Reading swaps in an antibody against an AMP-dependent synthetase/ligase domain-containing protein

The starting design is an antibody Fv that lies along a helix of its target, an AMP-dependent synthetase/ligase domain-containing protein from Planctomycetota, of which the sequence here may be a single domain.

Target: MPSDLEQVRTIKSQTLAIIAELTANPKPTYYIDGQTVSWNDYLTNLQATVDWCERKLAGEEPFEIHSQGMT

Starting design: VH: QVQLQQSGPEVVKPGASVKMSCKASGYNFTSSAMHWVRQKPGQGLDWIGYIFIQLGYPDYDEKFKGKATLTSDTSTSTAYMELSSLRSEDTAVYYCARELDYKEGGWALAYWGQGTLVTVSS VL: DIVMTQSPDSLAVSLGERVTMNCKSSQSLLYSPKNKNALAWYQQKPGQSPKLLIYWASTRASGVPDRFSGSGSGTDFTLTISSVQAEDVAVYYCQQLLGSYTFGGGTKLEIK

Structure prediction before any mutation:
Amino acid sequence: MPSDLEQVRTIKSQTLAIIAELTANPKPTYYIDGQTVSWNDYLTNLQATVDWCERKLAGEEPFEIHSQGMT
Amino acid sequence: QVQLQQSGPEVVKPGASVKMSCKASGYNFTSSAMHWVRQKPGQGLDWIGYIFIQLGYPDYDEKFKGKATLTSDTSTSTAYMELSSLRSEDTAVYYCARELDYKEGGWALAYWGQGTLVTVSS
Amino acid sequence: DIVMTQSPDSLAVSLGERVTMNCKSSQSLLYSPKNKNALAWYQQKPGQSPKLLIYWASTRASGVPDRFSGSGSGTDFTLTISSVQAEDVAVYYCQQLLGSYTFGGGTKLEIK
């Protein structure tokens, strides 16, 4: 089973890919987990997830706190 | 406007469990974490844990692992905390508090519920 | 865990006086990706829930009067009330939000 840090890095990478898609091909609304969400709310949630990931990585491995160009 | 409405007071016996709720309104429930904080009578603030709502991912202070269980239900915009194996020293007010989201500048507990008093009678 | 130590435990001042209180962390609170210190200040009046005053060490929360200011970096932080008002009677807590989310023990402010 991947470590918590490996799982967090995977989540971050996948979330950034979704953000890239959202910014390249925006739609006014999305259907996520049985709910309709606006583009703005969806993007906010994805950005919050990336922020959470970076926070987890910084707290667990101080050596890795320099994620340049990501934020 | 952001509101966090917590469930009412509980009086329980030692060894019991309680599950309290924190119903959120007025903001994007899934964009931030919900924190839980304990305040024993006449004492300071003691961080219990949070749940990052988007992922359903809880994180706990070490001393509350195995004691507190944090969950949420996005369909009702409600966060829950269950406390198990209660003892008299667990008598306290328990707050939920919403962390600011990414758009708001982040990293602070800006909105607090009114608190849920749990009294463990010996 | 990052230990947060507040001083003094309590203080009493006259209305209109300048008040400072301190918060020291056992580790730097600098969050390098944002170049900001993950430190918040809260006010808790008797019988009330805590209220956010300051976050990122020096950013005043919405609706907080200008007399409240935060400063410091790294491990040493200060909350200042430039001219104390009667309604400022409260306990003030600092909190680090870098990991484990520890609160300080609080500083009780009273009016003489």

Heavy-chain residues carry H:, light-chain residues carry L:, and target residues have no prefix; numbering is sequential along each chain. Every structure here is a model, and every verdict on binding is a prediction drawn from the modeled interface, with nothing measured.

In CDR-H1, H:N28 and H:T30 hydrogen-bond to N45. CDR-H2 gathers H:Y50, H:F52, H:L55 and H:Y57 around W52, while H:D59 forms a salt bridge with K56. CDR-H3 runs from T44 to R55, which pairs with H:E99, and the light chain meets R55 and A58. Each round is compared with the current lead, initially this design.

Would adopting H:W107M and L:G99R improve the hit? Yes, the prediction is an improvement, and this becomes the current lead. In CDR-H3, methionine keeps the tryptophan's contact with R55 but gives up its hold on D51. In CDR-L3, arginine reaches where glycine could not, hydrogen-bonding to the backbone of G59. H:K103 gains a hydrogen bond to T44, while L:L97 and L:Y101 loosen from R55. The new bonds may outweigh the losses, but neither swap can be credited alone.

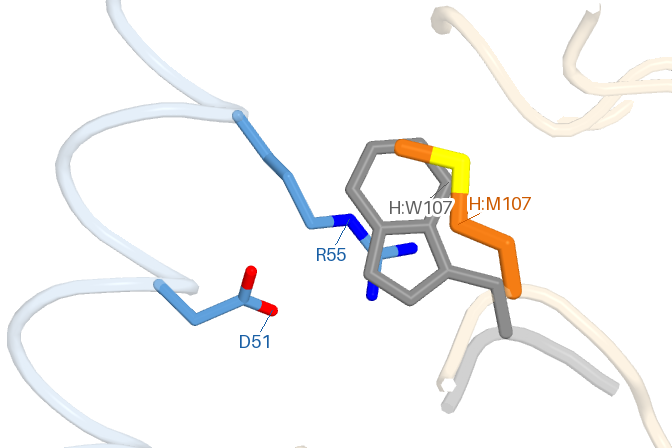
H:W107M beside D51 and R55, with the old side chain gray, the new one orange and target residues blue. The close-ups each come from a single predicted structure, whose polar contacts are dashed; the description keeps to bonds found in a majority of the models.

How does H:Y57H affect the predicted favorability of binding? It is essentially unaffected, so the lead stands. In the lead, this CDR-H2 tyrosine rests against W52 and K56; histidine keeps only W52, and H:Y102 picks up a hydrogen bond to Q47. A smaller ring appears sufficient here.

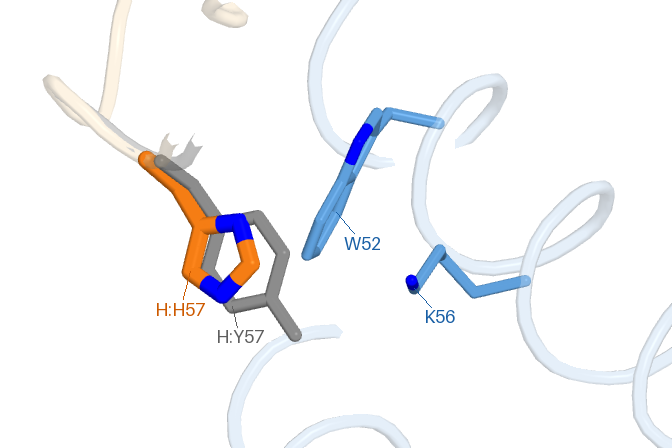
H:Y57H with W52 and K56.

Would H:F52E and H:K103R be worth keeping? No, predicted binding declines, and both are dropped. Phenylalanine spans A48, T49 and W52, whereas glutamate reaches only W52. Arginine in CDR-H3 preserves the lysine's contact and hydrogen bond with T44, though L:R99 loses its bond to G59. The likelier culprit is the charged glutamate, a poor substitute for a ring on an uncharged patch.

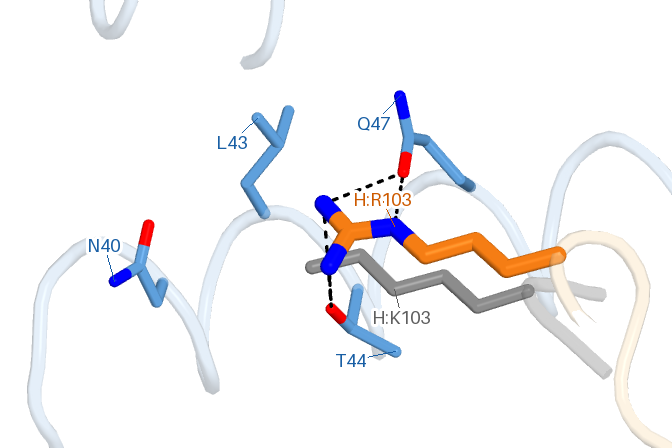
H:K103R with N40, L43, T44 and Q47.

Does H:Q54R make this a better binder? Yes, in the model it does, and it becomes the current lead. Like the glutamine, this CDR-H2 arginine lies against N45, but it also hydrogen-bonds to T49. Its greater length and hydrogen-donating tip probably let it reach the threonine hydroxyl without leaving N45.

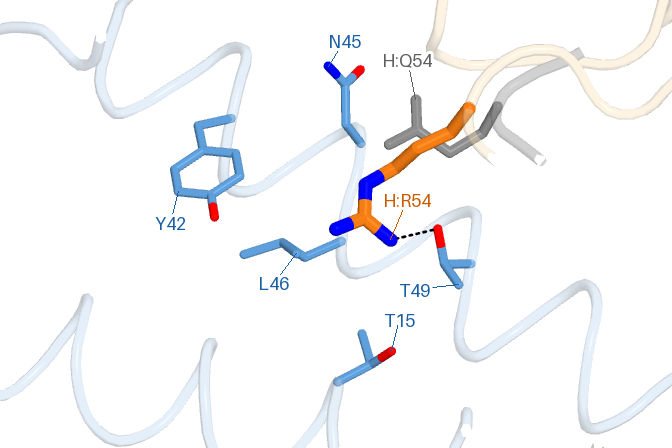
H:Q54R with T15, Y42, N45, L46 and T49.

Would moving to the L:P33Q variant improve the hit? No, it is predicted to be a lateral change, and the lead stays. The CDR-L1 proline sits against A58, while glutamine only grazes E54 and A58. H:N28 gains contact with D41 elsewhere. The proline's small contact seems to contribute little.

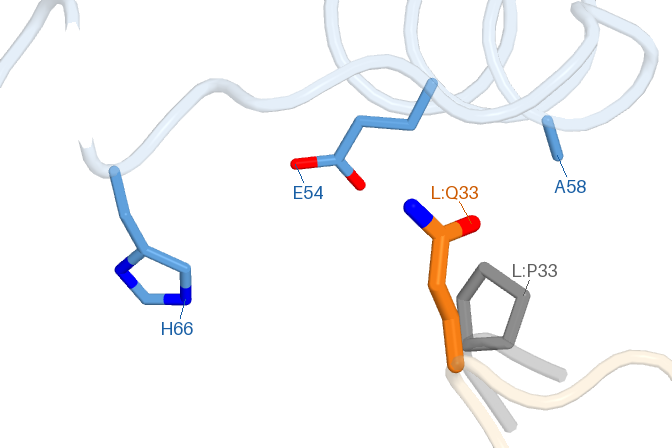
L:P33Q with E54, A58 and H66.

What does H:F52I do to the computed favorability of binding? It goes down sharply, and the swap is discarded. Isoleucine retains W52 but loses A48 and T49. It is hydrophobic too, so the result suggests that this site needs the reach and flat face of the ring as well as its nonpolar character.

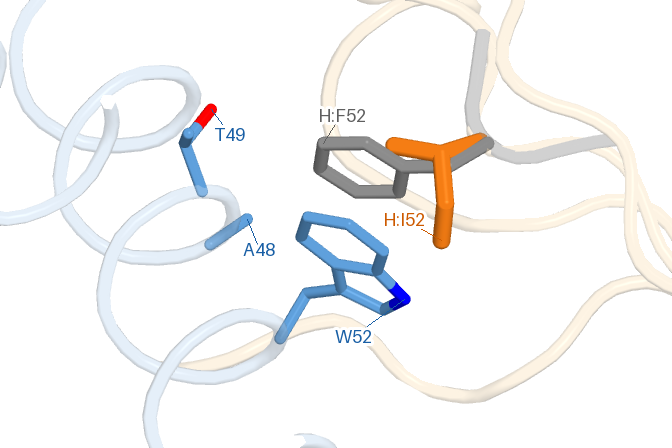
H:F52I with A48, T49 and W52.

If L:S32K were adopted, would it be worth keeping? Not especially; predicted binding barely changes, so the lead is retained. The CDR-L1 serine only brushes the target's H66, and lysine finds no lasting partner. A charge with nothing to pair with would be expected to add little.

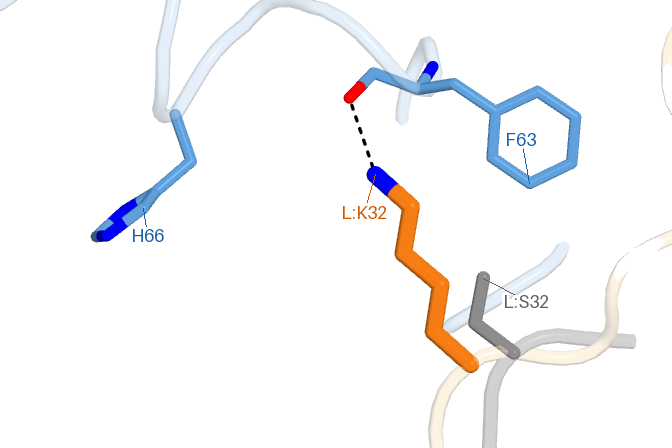
L:S32K with F63 and H66.

Do H:R54E and H:D59S make a better binder? No, a worse one by prediction, and neither is kept. Glutamate stays against N45 but lacks the arginine's hydrogen bond to T49. Serine, short and neutral, cannot replace the aspartate's salt bridge to K56, although H:Y57 settles against that lysine. Either lost polar link could account for the decline.

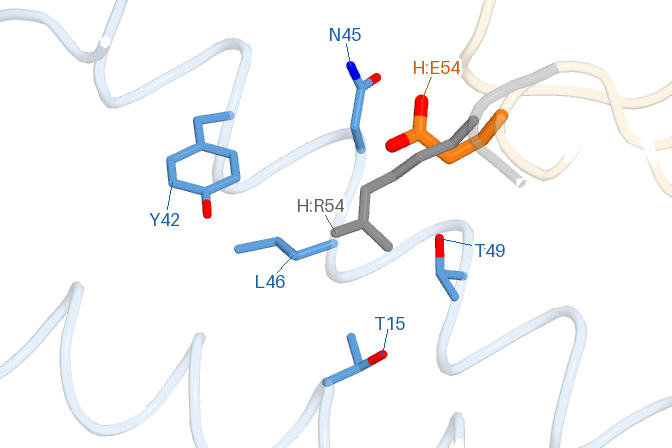
H:R54E with T15, Y42, N45, L46 and T49.

Would trading the current lead for the L:Y31E and L:S32W variant improve the hit? No, it is a large predicted setback, and the lead holds. The CDR-L1 tyrosine lies across R55 and A58, but neither glutamate nor the neighboring tryptophan engages the target consistently. A new salt bridge from L:K34 to D51 does not make up for it. Since L:S32 had little contact to lose, the missing tyrosine is the likelier cause, though tryptophan's bulk may contribute.

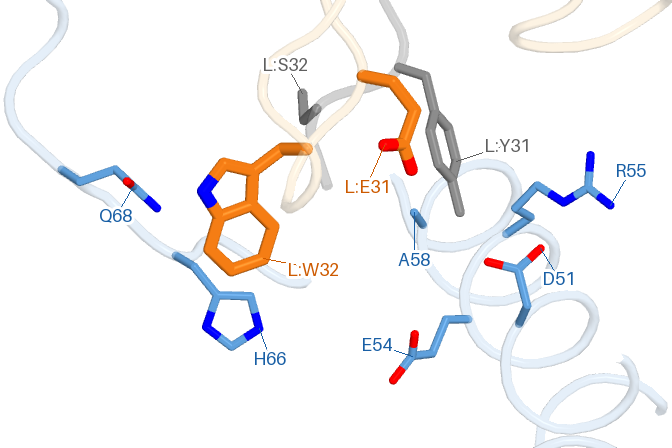
L:Y31E and L:S32W with D51, E54, R55, A58, H66 and Q68.

How is the predicted favorability of binding affected by H:L55V and H:Y102A? It goes down, and both are set aside. Leucine in CDR-H2 touches I11, T49 and W52, while the shorter valine reaches only W52. Alanine in CDR-H3 keeps D51 but loses the tyrosine's contact with Q47, and H:K103 eases away from T44. Both swaps shrink a side chain, so thinner packing is a plausible cause, with their shares unknown.

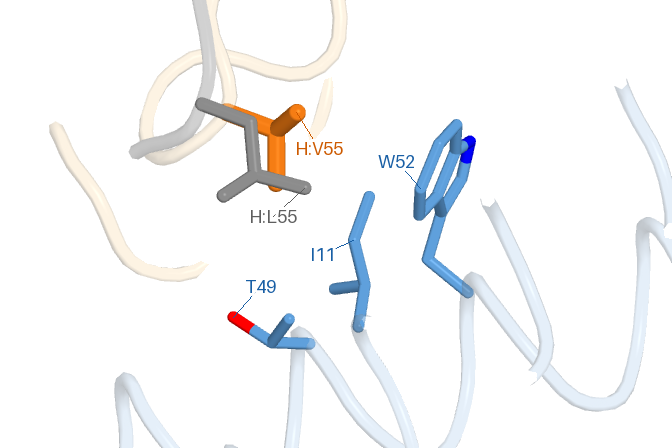
H:L55V with I11, T49 and W52.

Would H:Y57L and L:P33I be worth adopting? Not especially; modeled binding hardly moves, and the lead is unchanged. Leucine takes over the tyrosine's contact with W52, and isoleucine leans on E54 where proline met A58. L:Y31 also leaves A58, while H:N28 gains a hydrogen bond to the backbone of D41. Both positions look tolerant, and H:57 apparently needs no ring.

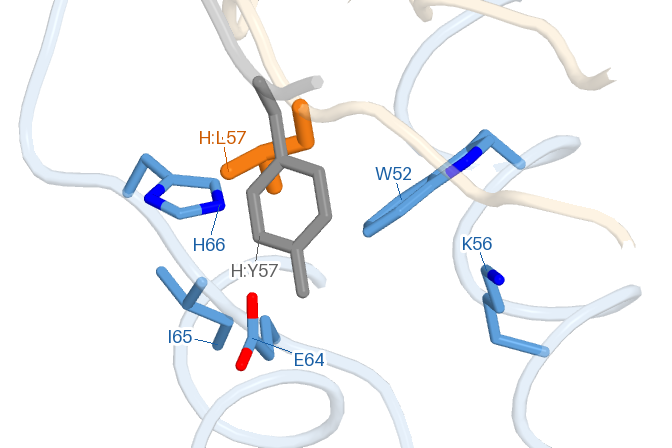
H:Y57L with W52, K56, E64, I65 and H66.

Do H:F52V and L:K34R make this a better binder? No, the model finds a much worse one, and the pair is rejected. Valine, like glutamate and isoleucine before it, holds W52 but abandons A48 and T49. In CDR-L1, arginine turns the lysine's faint contact with D51 into a salt bridge. Given the result for isoleucine alone, losing the phenylalanine probably costs far more than the bridge returns.

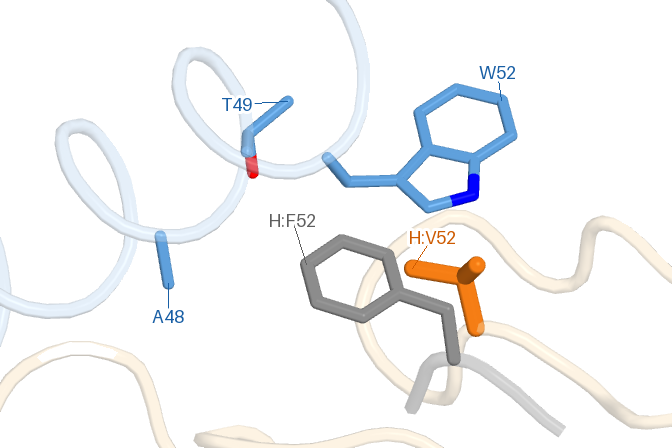
H:F52V with A48, T49 and W52.

Would switching to H:S31D improve the hit? No, it is a predicted setback, so the serine stays. That CDR-H1 residue sits lightly near T44, N45 and A48. Aspartate hydrogen-bonds to N45, as now do H:R54 and the backbone of H:T30. However, H:N28 loses its own bond to N45, H:F52 slips off A48, and H:L55 slips off T49. The extra hydrogen bonds seem to come at the expense of more valuable packing.

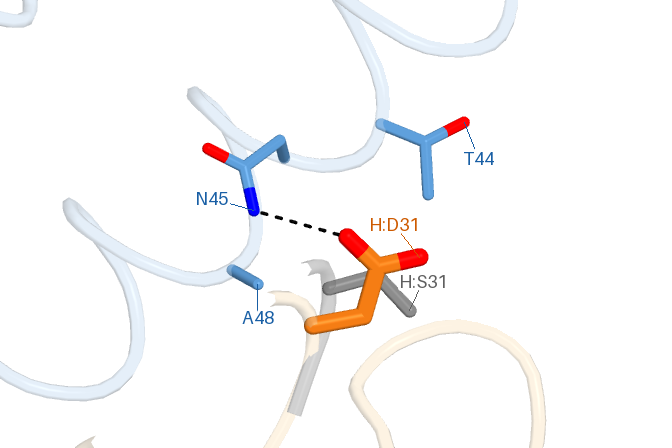
H:S31D with T44, N45 and A48.

What happens to the computed favorability of binding with H:K103Q and L:Y31Q? It goes down, and the lead remains. H:Q103 keeps the lysine's hold on T44 and adds a hydrogen bond to Q47. L:Q31 only skims R55, where tyrosine covered R55 and A58. L:K34 again bridges to D51, and H:L55 loses T49. Suspicion falls once more on removing the tyrosine, although that change is not isolated.

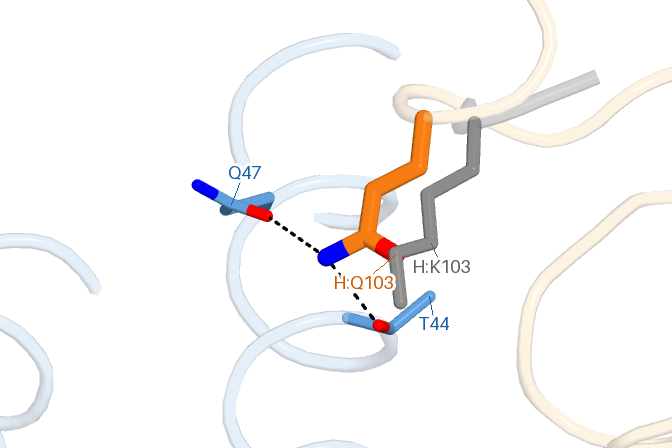
H:K103Q with T44 and Q47.

If L:Y101R were adopted, would it earn its place? Not especially; predicted binding is about the same, and it is not carried forward. The CDR-L3 tyrosine has only a glancing contact with R55. Arginine puts a positive charge near that positive residue, and H:D59 ends up near the similarly negative E60. Some repulsion would be expected, and the contacts do not explain why no penalty appears.

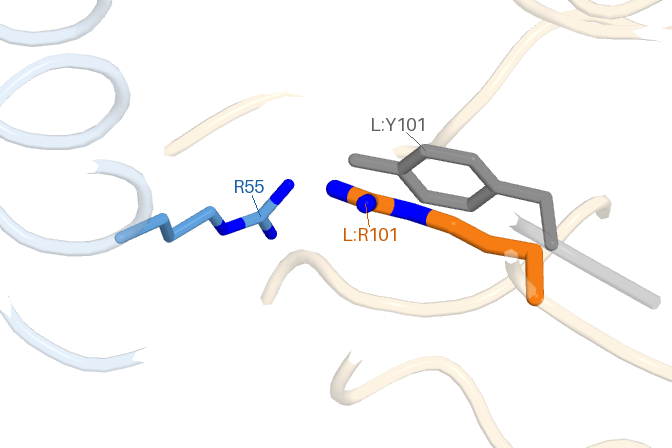
L:Y101R with R55.

Do H:Y50W and H:D59Y make a better binder? No, a far worse one is predicted, and both are discarded. In the lead, H:Y50 rests on W52 and hydrogen-bonds to it, while H:D59 pairs with K56. The variant cannot be placed reliably on the target, so its contacts are unknown. Added bulk and the loss of the hydroxyl at H:50 and the charge at H:59 are all possible causes.

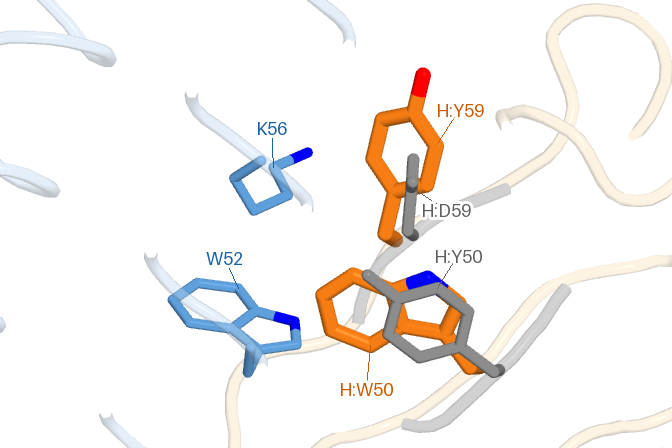
H:Y50W and H:D59Y laid onto the earlier design's pose, with W52 and K56.

Would taking up H:T30P and H:Y102M improve the hit? Yes, the prediction is an improvement, and this becomes the current lead. Proline rests against N45 in place of the threonine's hydrogen bond. Methionine keeps D51 and trades Q47 for R55. H:N28 now nestles against D41 and bonds to its backbone, L:L97 regains its backbone bond to R55, and H:K103 eases off T44. Proline may steady CDR-H1, and flexible methionine may fit along the arginine's stem, but their effects cannot be separated.

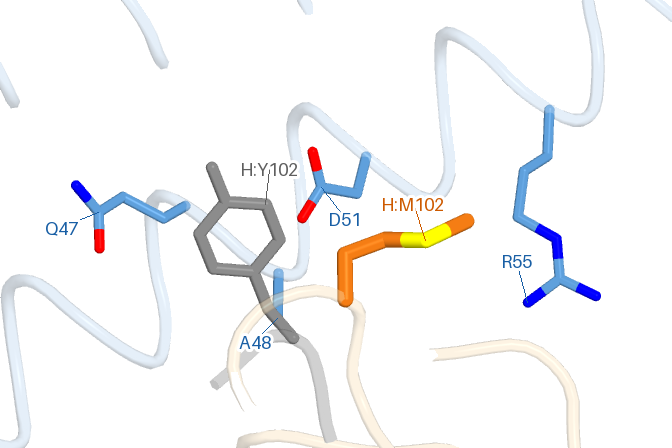
H:Y102M with Q47, A48, D51 and R55.

That design is the best overall, with predicted binding far better than the start and a confidently modeled interface. It carries H:T30P, H:Q54R, H:Y102M, H:W107M and L:G99R.

Final design: VH: QVQLQQSGPEVVKPGASVKMSCKASGYNFPSSAMHWVRQKPGQGLDWIGYIFIRLGYPDYDEKFKGKATLTSDTSTSTAYMELSSLRSEDTAVYYCARELDMKEGGMALAYWGQGTLVTVSS VL: DIVMTQSPDSLAVSLGERVTMNCKSSQSLLYSPKNKNALAWYQQKPGQSPKLLIYWASTRASGVPDRFSGSGSGTDFTLTISSVQAEDVAVYYCQQLLRSYTFGGGTKLEIK

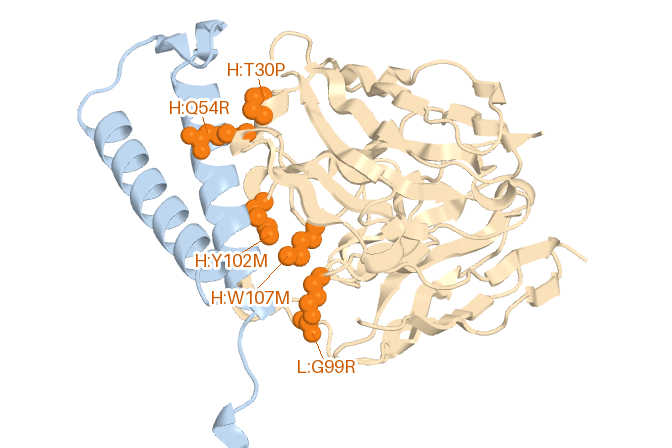
The whole final complex, with the target pale blue, the binder pale orange and side chains that differ from the start as orange spheres.

The predictions favor a binder that covers the helix patch of A48, T49 and W52. The clearest preference is for phenylalanine at H:52, with arginine at H:54 reaching T49. Leucine at H:55, tyrosine at H:50, aspartate at H:59 opposite K56, and tyrosine at L:31 over R55 also look worth preserving, though each was changed only alongside another swap.

In the best model, R55 pairs with H:E99 and is flanked by methionines at H:102 and H:107, while H:N28 and H:P30 hold the D41 and N45 end of the helix. L:R99 arrived in a favorable pair, but its bond to G59 is absent from the final interface. H:57, L:32, L:33 and L:101 each tolerate some change without predicted gain.

The predictions argue against smaller side chains at H:52, aspartate at H:31, polar replacements for L:Y31, and enlarging H:50 and H:59 together. Above all, they disfavor gaining a hydrogen bond or salt bridge at the cost of packing against A48 and T49.